Interviewer: The target is a bacterial DUF2470 domain-containing protein, with this sequence: MSEHPFHKLTTFLKQLEEAHIHYTLACHREDAIMVLVTVPGERWEVEFLGDGSIEVERFLSNGEICGEEALRVLWTKYADPEHAETR

The starting design is a 94-residue minibinder: RRAKPLSEMSDEELEAEADELAFLLLKVALRQAGDGPSEELEEHADEYFERADEVVERLAALGDPFAQKVRFFLELIREARKNGRRFRDVFAEQ

A model of the two together, with the target as the first chain:
């Protein structure tokens, strides 16, 4: 049956290991185990749910490697106004 | 703990229960490796391991190859829990 989340998860992990693809595991919510896969230019969040479903979110790099100035953008763009100024 | 006796369970039911218990126990191990608070599942982990072992032994007696897979991973889960190691690191050493 396709409702075997542990079987699906461990099959996927074996495939990642055989392919020498880096991953980490985490449990961020009660009904799911996340496999965070890191490959060049991409990060994949693959969640295996207790009901046997699989949820995938893929994050793609824009290809830019920025210098230290990018850290200031973080504060300017996402910090609240009281903490937005950096020196 | 489930109330249904193992002798009354079909192979498919045994496989589903082994899978469900192993998934649950892996979640417990992953949370214990972090700095988060313990949860009720962690308090009952030994009972879940005991049941999982019983289900696995029944599957093995029936010649079901899923038993070997689950047994292998349950031992890795136990090692990770016992030694405070990340499951991924334990698995990668195999």
């Amino acid at each position: 049956m396709s409702e075997h989340p542990f079987h699906k998860l461990t099959t996927f992990l074996k495939q990642l290991e055989e392919a020498h693809i880096h991953y980490t595991l985490a449990c961020h919510r009660e009904d799911a185990i996340m496999v965070l896969v890191t490959v060049p230019g991409e990060r994949w969040e693959v969640e295996f749910l207790g009901d046997g479903s699989i949820e995938v979110e893929r994050f793609l790099s824009n290809g830019e490697i920025c210098g230290e100035e990018a850290l200031r953008v973080l504060w300017t763009k996402y910090a609240d106004p009281e903490h937005a100024e950096t020196r | 703990r489930r109330a249904k006796p193992l002798s009354e369970m079909s192979d498919e039911e045994l496989e589903a229960e082994a899978d469900e218990l192993a998934f649950l126990l892996l979640k417990v191990a992953l949370r214990q490796a972090g700095d988060g608070p313990s949860e009720e599942l962690e308090e009952h982990a030994d009972e879940y391991f005991e049941r999982a072992d019983e289900v696995v032994e029944r599957l093995a007696a029936l010649g079901d190859p899923f038993a070997q897979k689950v047994r292998f991973f349950l031992e890795l889960i136990r090692e990770a829990r016992k030694n405070g190691r990340r499951f991924r690191d334990v698995f990668a050493e195999q």

How does it sit?

Designer: Binder helices 1 and 3 surround target F6 with A22, F23, L26, F73 and I77. Binder D19 hydrogen-bonds to the backbone of target F6 and H7, and binder K69 to target H7, T10 and T11. Binder K27 and L30 lie around target C27 and I33, while helix 4 meets target L13, K14, E17, Y23 and L25. All structures and outcomes here are computed, and none is measured.

Interviewer: True or false: F73Y+K82R strengthens binding.

Designer: True, predicted binding improves, and this mutant becomes the current lead. In helix 3, Y73 rests against target F6 and T10 as phenylalanine did, and position 82 has no lasting contact before or after. A hydroxyl may suit the polar surroundings of T10, but the contacts don't explain the gain or show which edit supplies it.

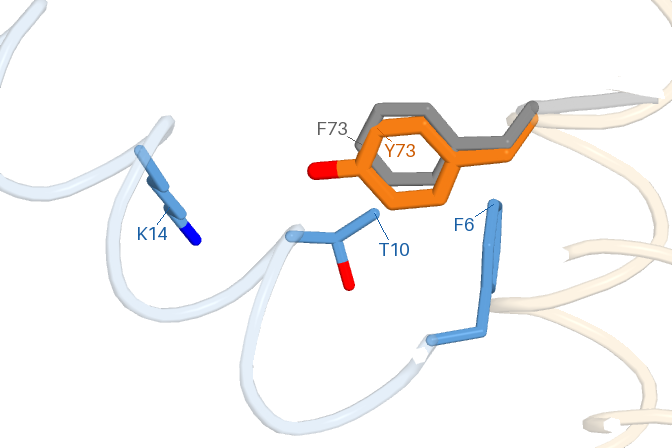
F73Y is shown with the old side chain gray, the new one orange, and target F6, T10 and K14 blue. The close-ups each come from a single predicted structure, whose polar contacts are dashed; the text goes by what most predictions agree on, which may be fewer bonds.

Interviewer: Is D19G+L30V worth synthesizing if my goal is tighter binding?

Designer: No, it is predicted to bind far worse. Both edits are in helix 1. Glycine loses the aspartate's hydrogen bonds to the backbone of target F6 and H7, and the shorter valine no longer reaches target I33. Glycine also tends to loosen helices, though the blame can't be divided between the edits.

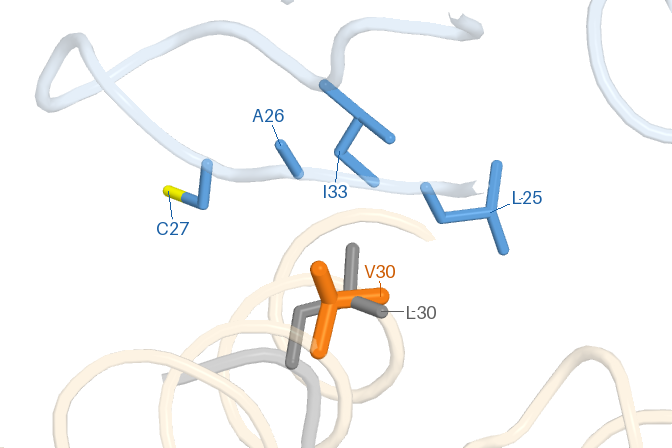
L30V is shown with target L25, A26, C27 and I33.

Interviewer: If R88Q were adopted, would it be worth keeping?

Designer: Yes, modelled binding improves, so it joins F73Y+K82R in the current lead. In helix 4, arginine touches target Y23 and hydrogen-bonds to its backbone. Glutamine gives up that bond but lies along target Y23, T24 and L25, suggesting that a shorter, neutral side chain fits this strand better.

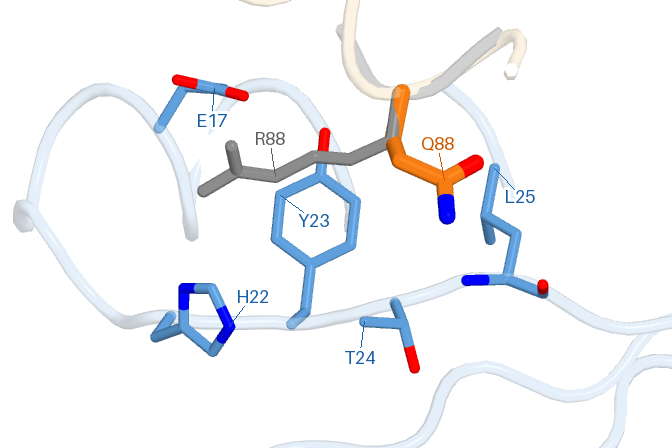
R88Q is shown with target E17, H22, Y23, T24 and L25.

Interviewer: Does F23L leave binding unchanged?

Designer: No, predicted binding goes down. From helix 1, the phenylalanine ring spans target P5, F6, A32, I33, F48, L49 and G50. Leucine keeps only F6 and I33. It is still hydrophobic, but apparently lacks the reach and broad face this patch needs.

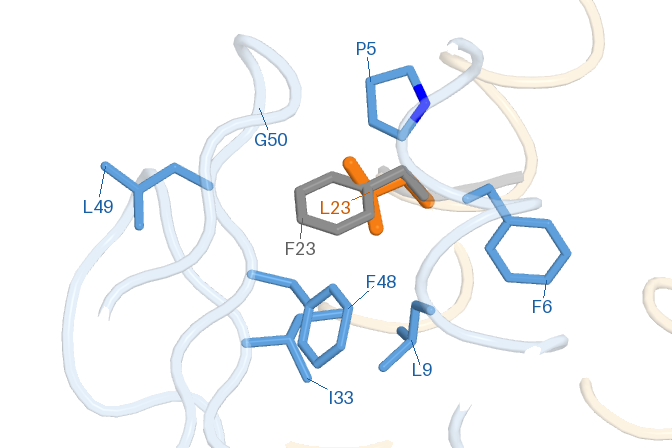
F23L is shown with target P5, F6, L9, I33, F48, L49 and G50.

Interviewer: Would one anticipate D19P+F66W to bind less well than the current lead?

Designer: Yes, weaker binding is expected. Proline stays against target H4, F6 and H7 but cannot make the aspartate's hydrogen bonds, and binder F23 slips off target F48, L49 and G50. In helix 3, W66 touches target H7 just as phenylalanine does. That points toward position 19 without isolating it.

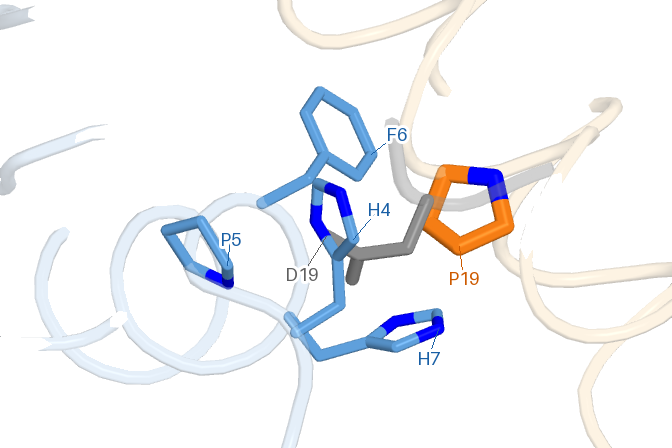
D19P is shown with target H4, P5, F6 and H7.

Interviewer: Does binding survive A22V intact?

Designer: No, it weakens in the prediction. Either side chain touches target F6, but with valine, binder F66 leaves target H7, and binder K69 loses its bonds to target T11 and the H7 backbone. Valine branches close to the backbone, which may sit awkwardly in helix 1 and shift the fit.

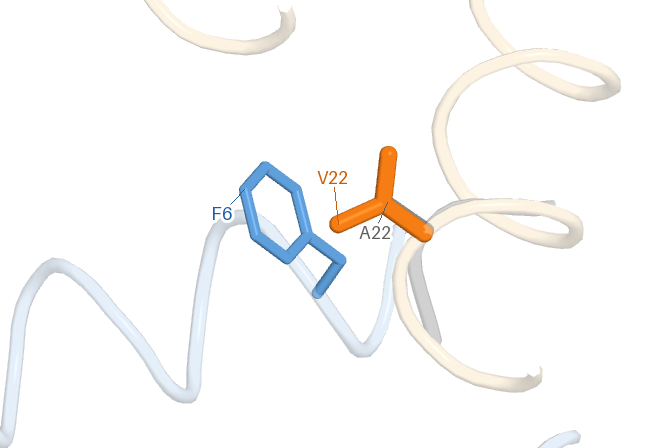
A22V is shown with target F6.

Interviewer: True or false: L26F+I77E strengthens binding.

Designer: False; computed binding gets weaker. In helix 1, F26 keeps target F6 and I33 and adds L9, L13 and L25. In helix 3, E77 only grazes target F6, which isoleucine lies against. A charge beside that hydrophobic ring may be costly, or the larger F26 may crowd the interface. Extra contacts alone don't make a better design.

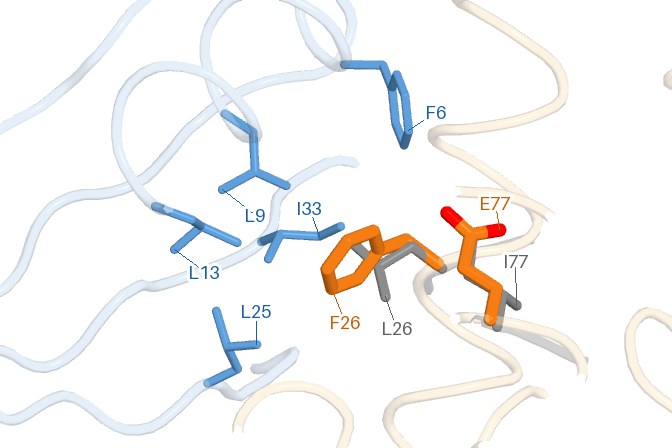
L26F+I77E is shown with target F6, L9, L13, L25 and I33.

Interviewer: Is Q32N+F91L worth making for tighter binding?

Designer: Probably not; predicted binding looks unchanged. Binder position 32 is in a loop and makes no persistent contact either way. In helix 4, leucine keeps target L13 but gives up the ring's contacts with target K14 and E17, so those may count for little.

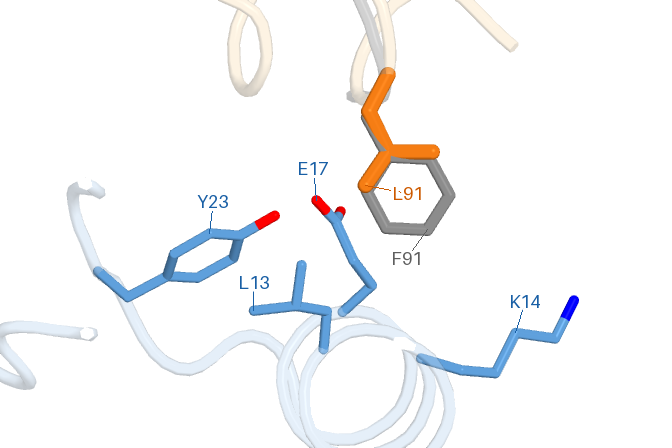
F91L is shown with target L13, K14, E17 and Y23.

Interviewer: If Q32N alone were adopted, would it be worth keeping?

Designer: Not especially; modelled binding barely changes. Neither amide settles against the target, so shortening this loop side chain has little to disturb. It also suggests that F91L is tolerated in the previous mutant without help from Q32N. Neither edit is carried forward.

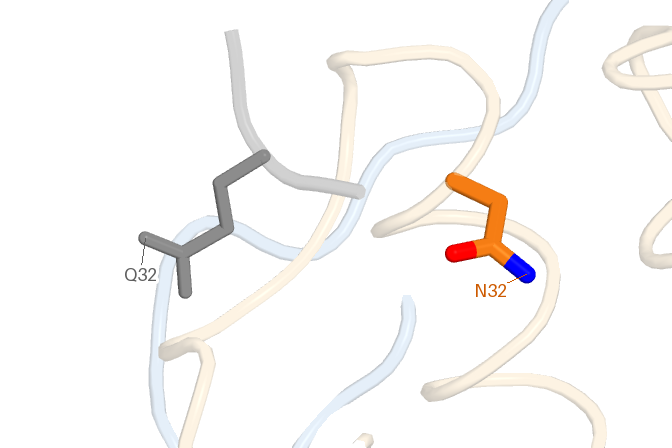
Q32N is shown with the old binder laid onto the new pose and no target residue near enough to draw.

Interviewer: Does E15S+Y73Q leave binding unchanged?

Designer: No, computed binding goes down. In helix 1, S15 hydrogen-bonds to target H4, which glutamate only brushes. Q73 still touches target F6 and now bonds to target T10, while binder K69 loses its bonds to T10 and the target H7 backbone. The new bonds may not repay what is lost, but neither edit is tested alone.

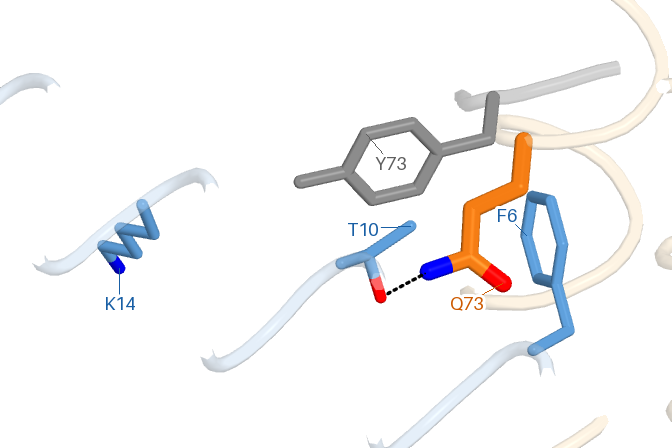
Y73Q is shown with target F6, T10 and K14.

Interviewer: Would one expect D19Q to bind less well than the current lead?

Designer: Yes, weaker binding is predicted. Glutamine remains against target H4 and F6 but loses the bonds to the F6 and H7 backbone, and binder F23 again leaves target F48, L49 and G50. This isolates position 19. A short carboxylate probably suits it because it can cap the exposed backbone NH groups at the start of the target helix.

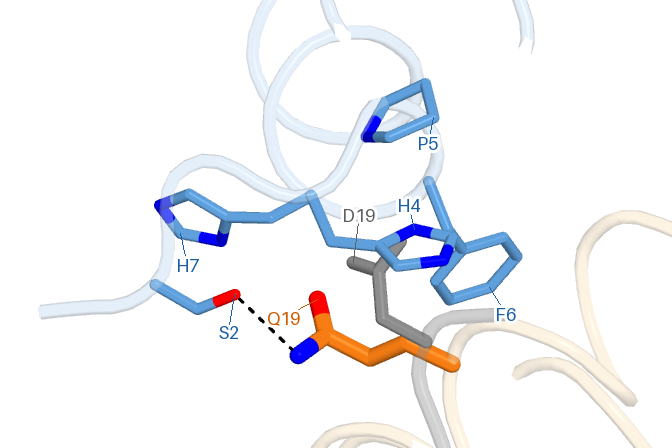
D19Q is shown with target S2, H4, P5, F6 and H7.

Interviewer: Does binding survive F23H+F91Y intact?

Designer: No, it is predicted to weaken. Binder H23 keeps target P5, F6 and I33 and bonds to the backbone of F48, but loses A32, L49 and G50. Binder Y91 keeps target L13 and E17 but loses K14. A smaller, more polar ring at 23 is the likelier cause given F23L, though the tyrosine may contribute.

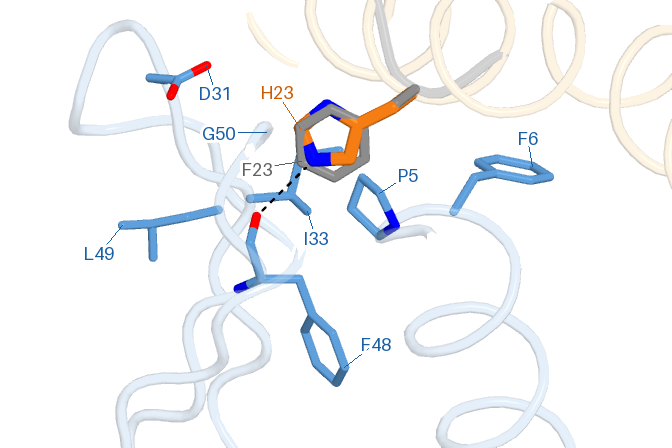
F23H is shown with target P5, F6, D31, I33, F48, L49 and G50.

Interviewer: True or false: A22L+Y73N strengthens binding.

Designer: False; predicted binding is essentially unchanged. Both positions still touch target F6, although N73 loses target T10, and binder F66 and K69 let go of target H7. So size alone can't explain the A22V result, and a ring at 73 isn't indispensable. The edits might offset each other, but the contacts don't explain why this pair holds up.

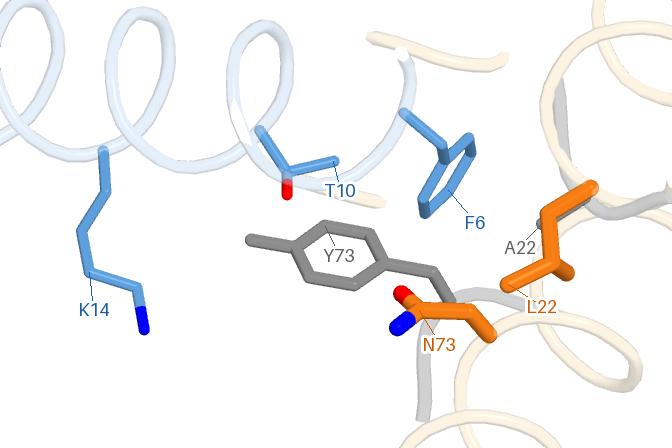
A22L+Y73N is shown with target F6, T10 and K14.

Interviewer: Is Q88R+A92K worth synthesizing for tighter binding?

Designer: No, it is expected to bind worse. In helix 4, K92 forms a salt bridge with target E17, which alanine hardly reaches. R88 regains its bond to the backbone of target Y23 but loses target L25. This agrees with the earlier preference for glutamine, and the salt bridge apparently doesn't compensate, though its own effect is unknown.

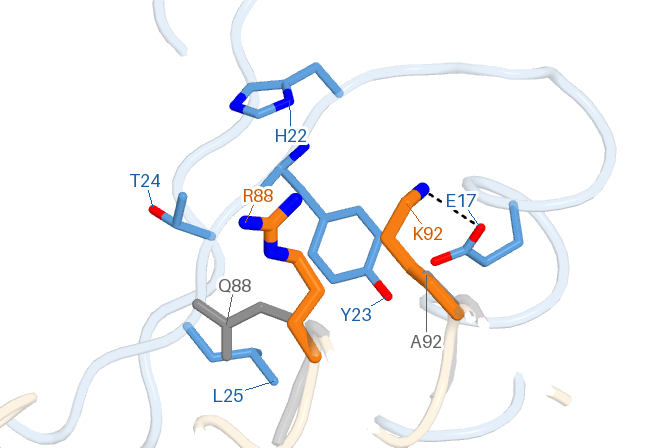
Q88R+A92K is shown with target E17, H22, Y23, T24 and L25.

Interviewer: If K69R+R86W were adopted, would it be worth keeping?

Designer: Not especially; computed binding barely moves. In helix 3, arginine keeps lysine's hydrogen bonds to target H7, T10 and T11, apart from the one to the H7 backbone, so either long, positive donor seems to serve. Binder loop position 86 merely skims target T24 before and target L25 after.

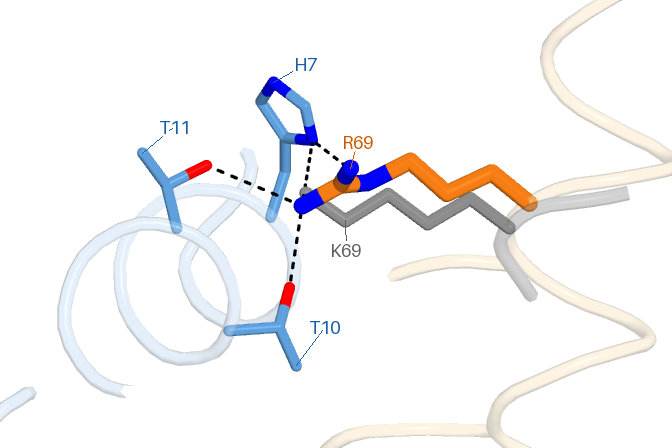
K69R is shown with target H7, T10 and T11.

Interviewer: Does F66Q+F87L leave binding unchanged?

Designer: Yes, it is about the same in the prediction. Q66 in helix 3 loses the ring's contact with target H7, and L87 in helix 4 keeps only a glancing touch on target L25. Both rings therefore look peripheral.

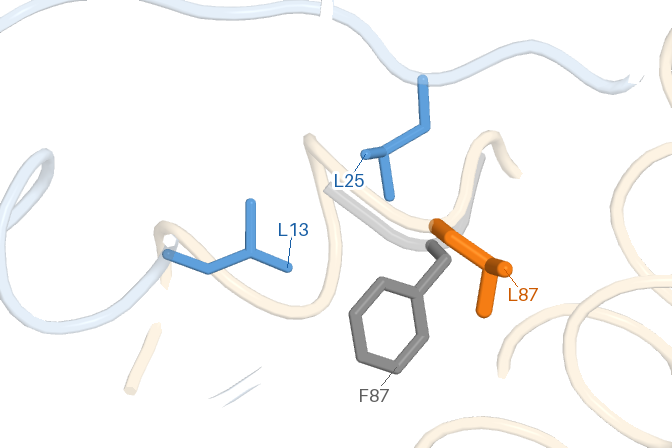
F87L is shown with target L13 and L25.

Interviewer: Which design is best overall?

Designer: The one carrying F73Y+K82R+R88Q. It is predicted to bind far better than the start, with a confidently modelled interface. Its sequence is: RRAKPLSEMSDEELEAEADELAFLLLKVALRQAGDGPSEELEEHADEYFERADEVVERLAALGDPFAQKVRFYLELIREARRNGRRFQDVFAEQ

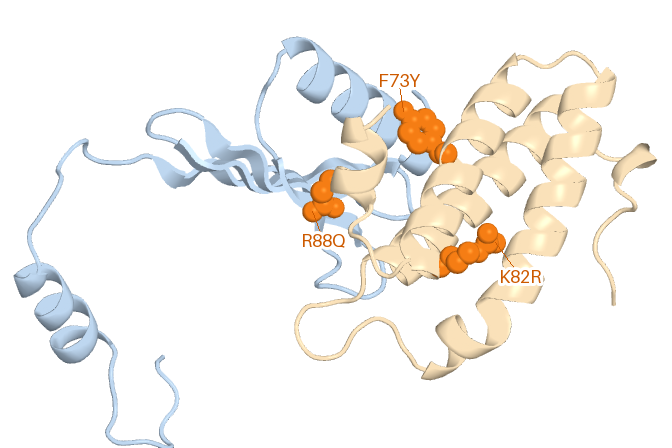
The whole final complex is shown with the target pale blue, the binder pale orange, and the side chains changed by F73Y+K82R+R88Q as orange spheres.

Interviewer: What does this target want from a binder?

Designer: The predictions favor aspartate at binder position 19, bonding to the backbone of target F6 and H7, and phenylalanine at 23, reaching from target P5 and F6 across to F48, L49 and G50. Every mutant that replaces either one fares worse. At binder position 88, they favor glutamine over arginine along the target strand.

Around target F6, the favored design has binder A22, L26, Y73 and I77, a largely hydrophobic lining, although Y73 shows its benefit only together with R82. Lysine or arginine at binder position 69 serves target H7, T10 and T11. Binder positions 32, 66, 86, 87 and 91 appear more forgiving.

The predictions argue against valine at 22 and against pairing a larger ring at 26 with a charge at 77. They also discourage trading a well-fitted side chain for a new hydrogen bond or salt bridge.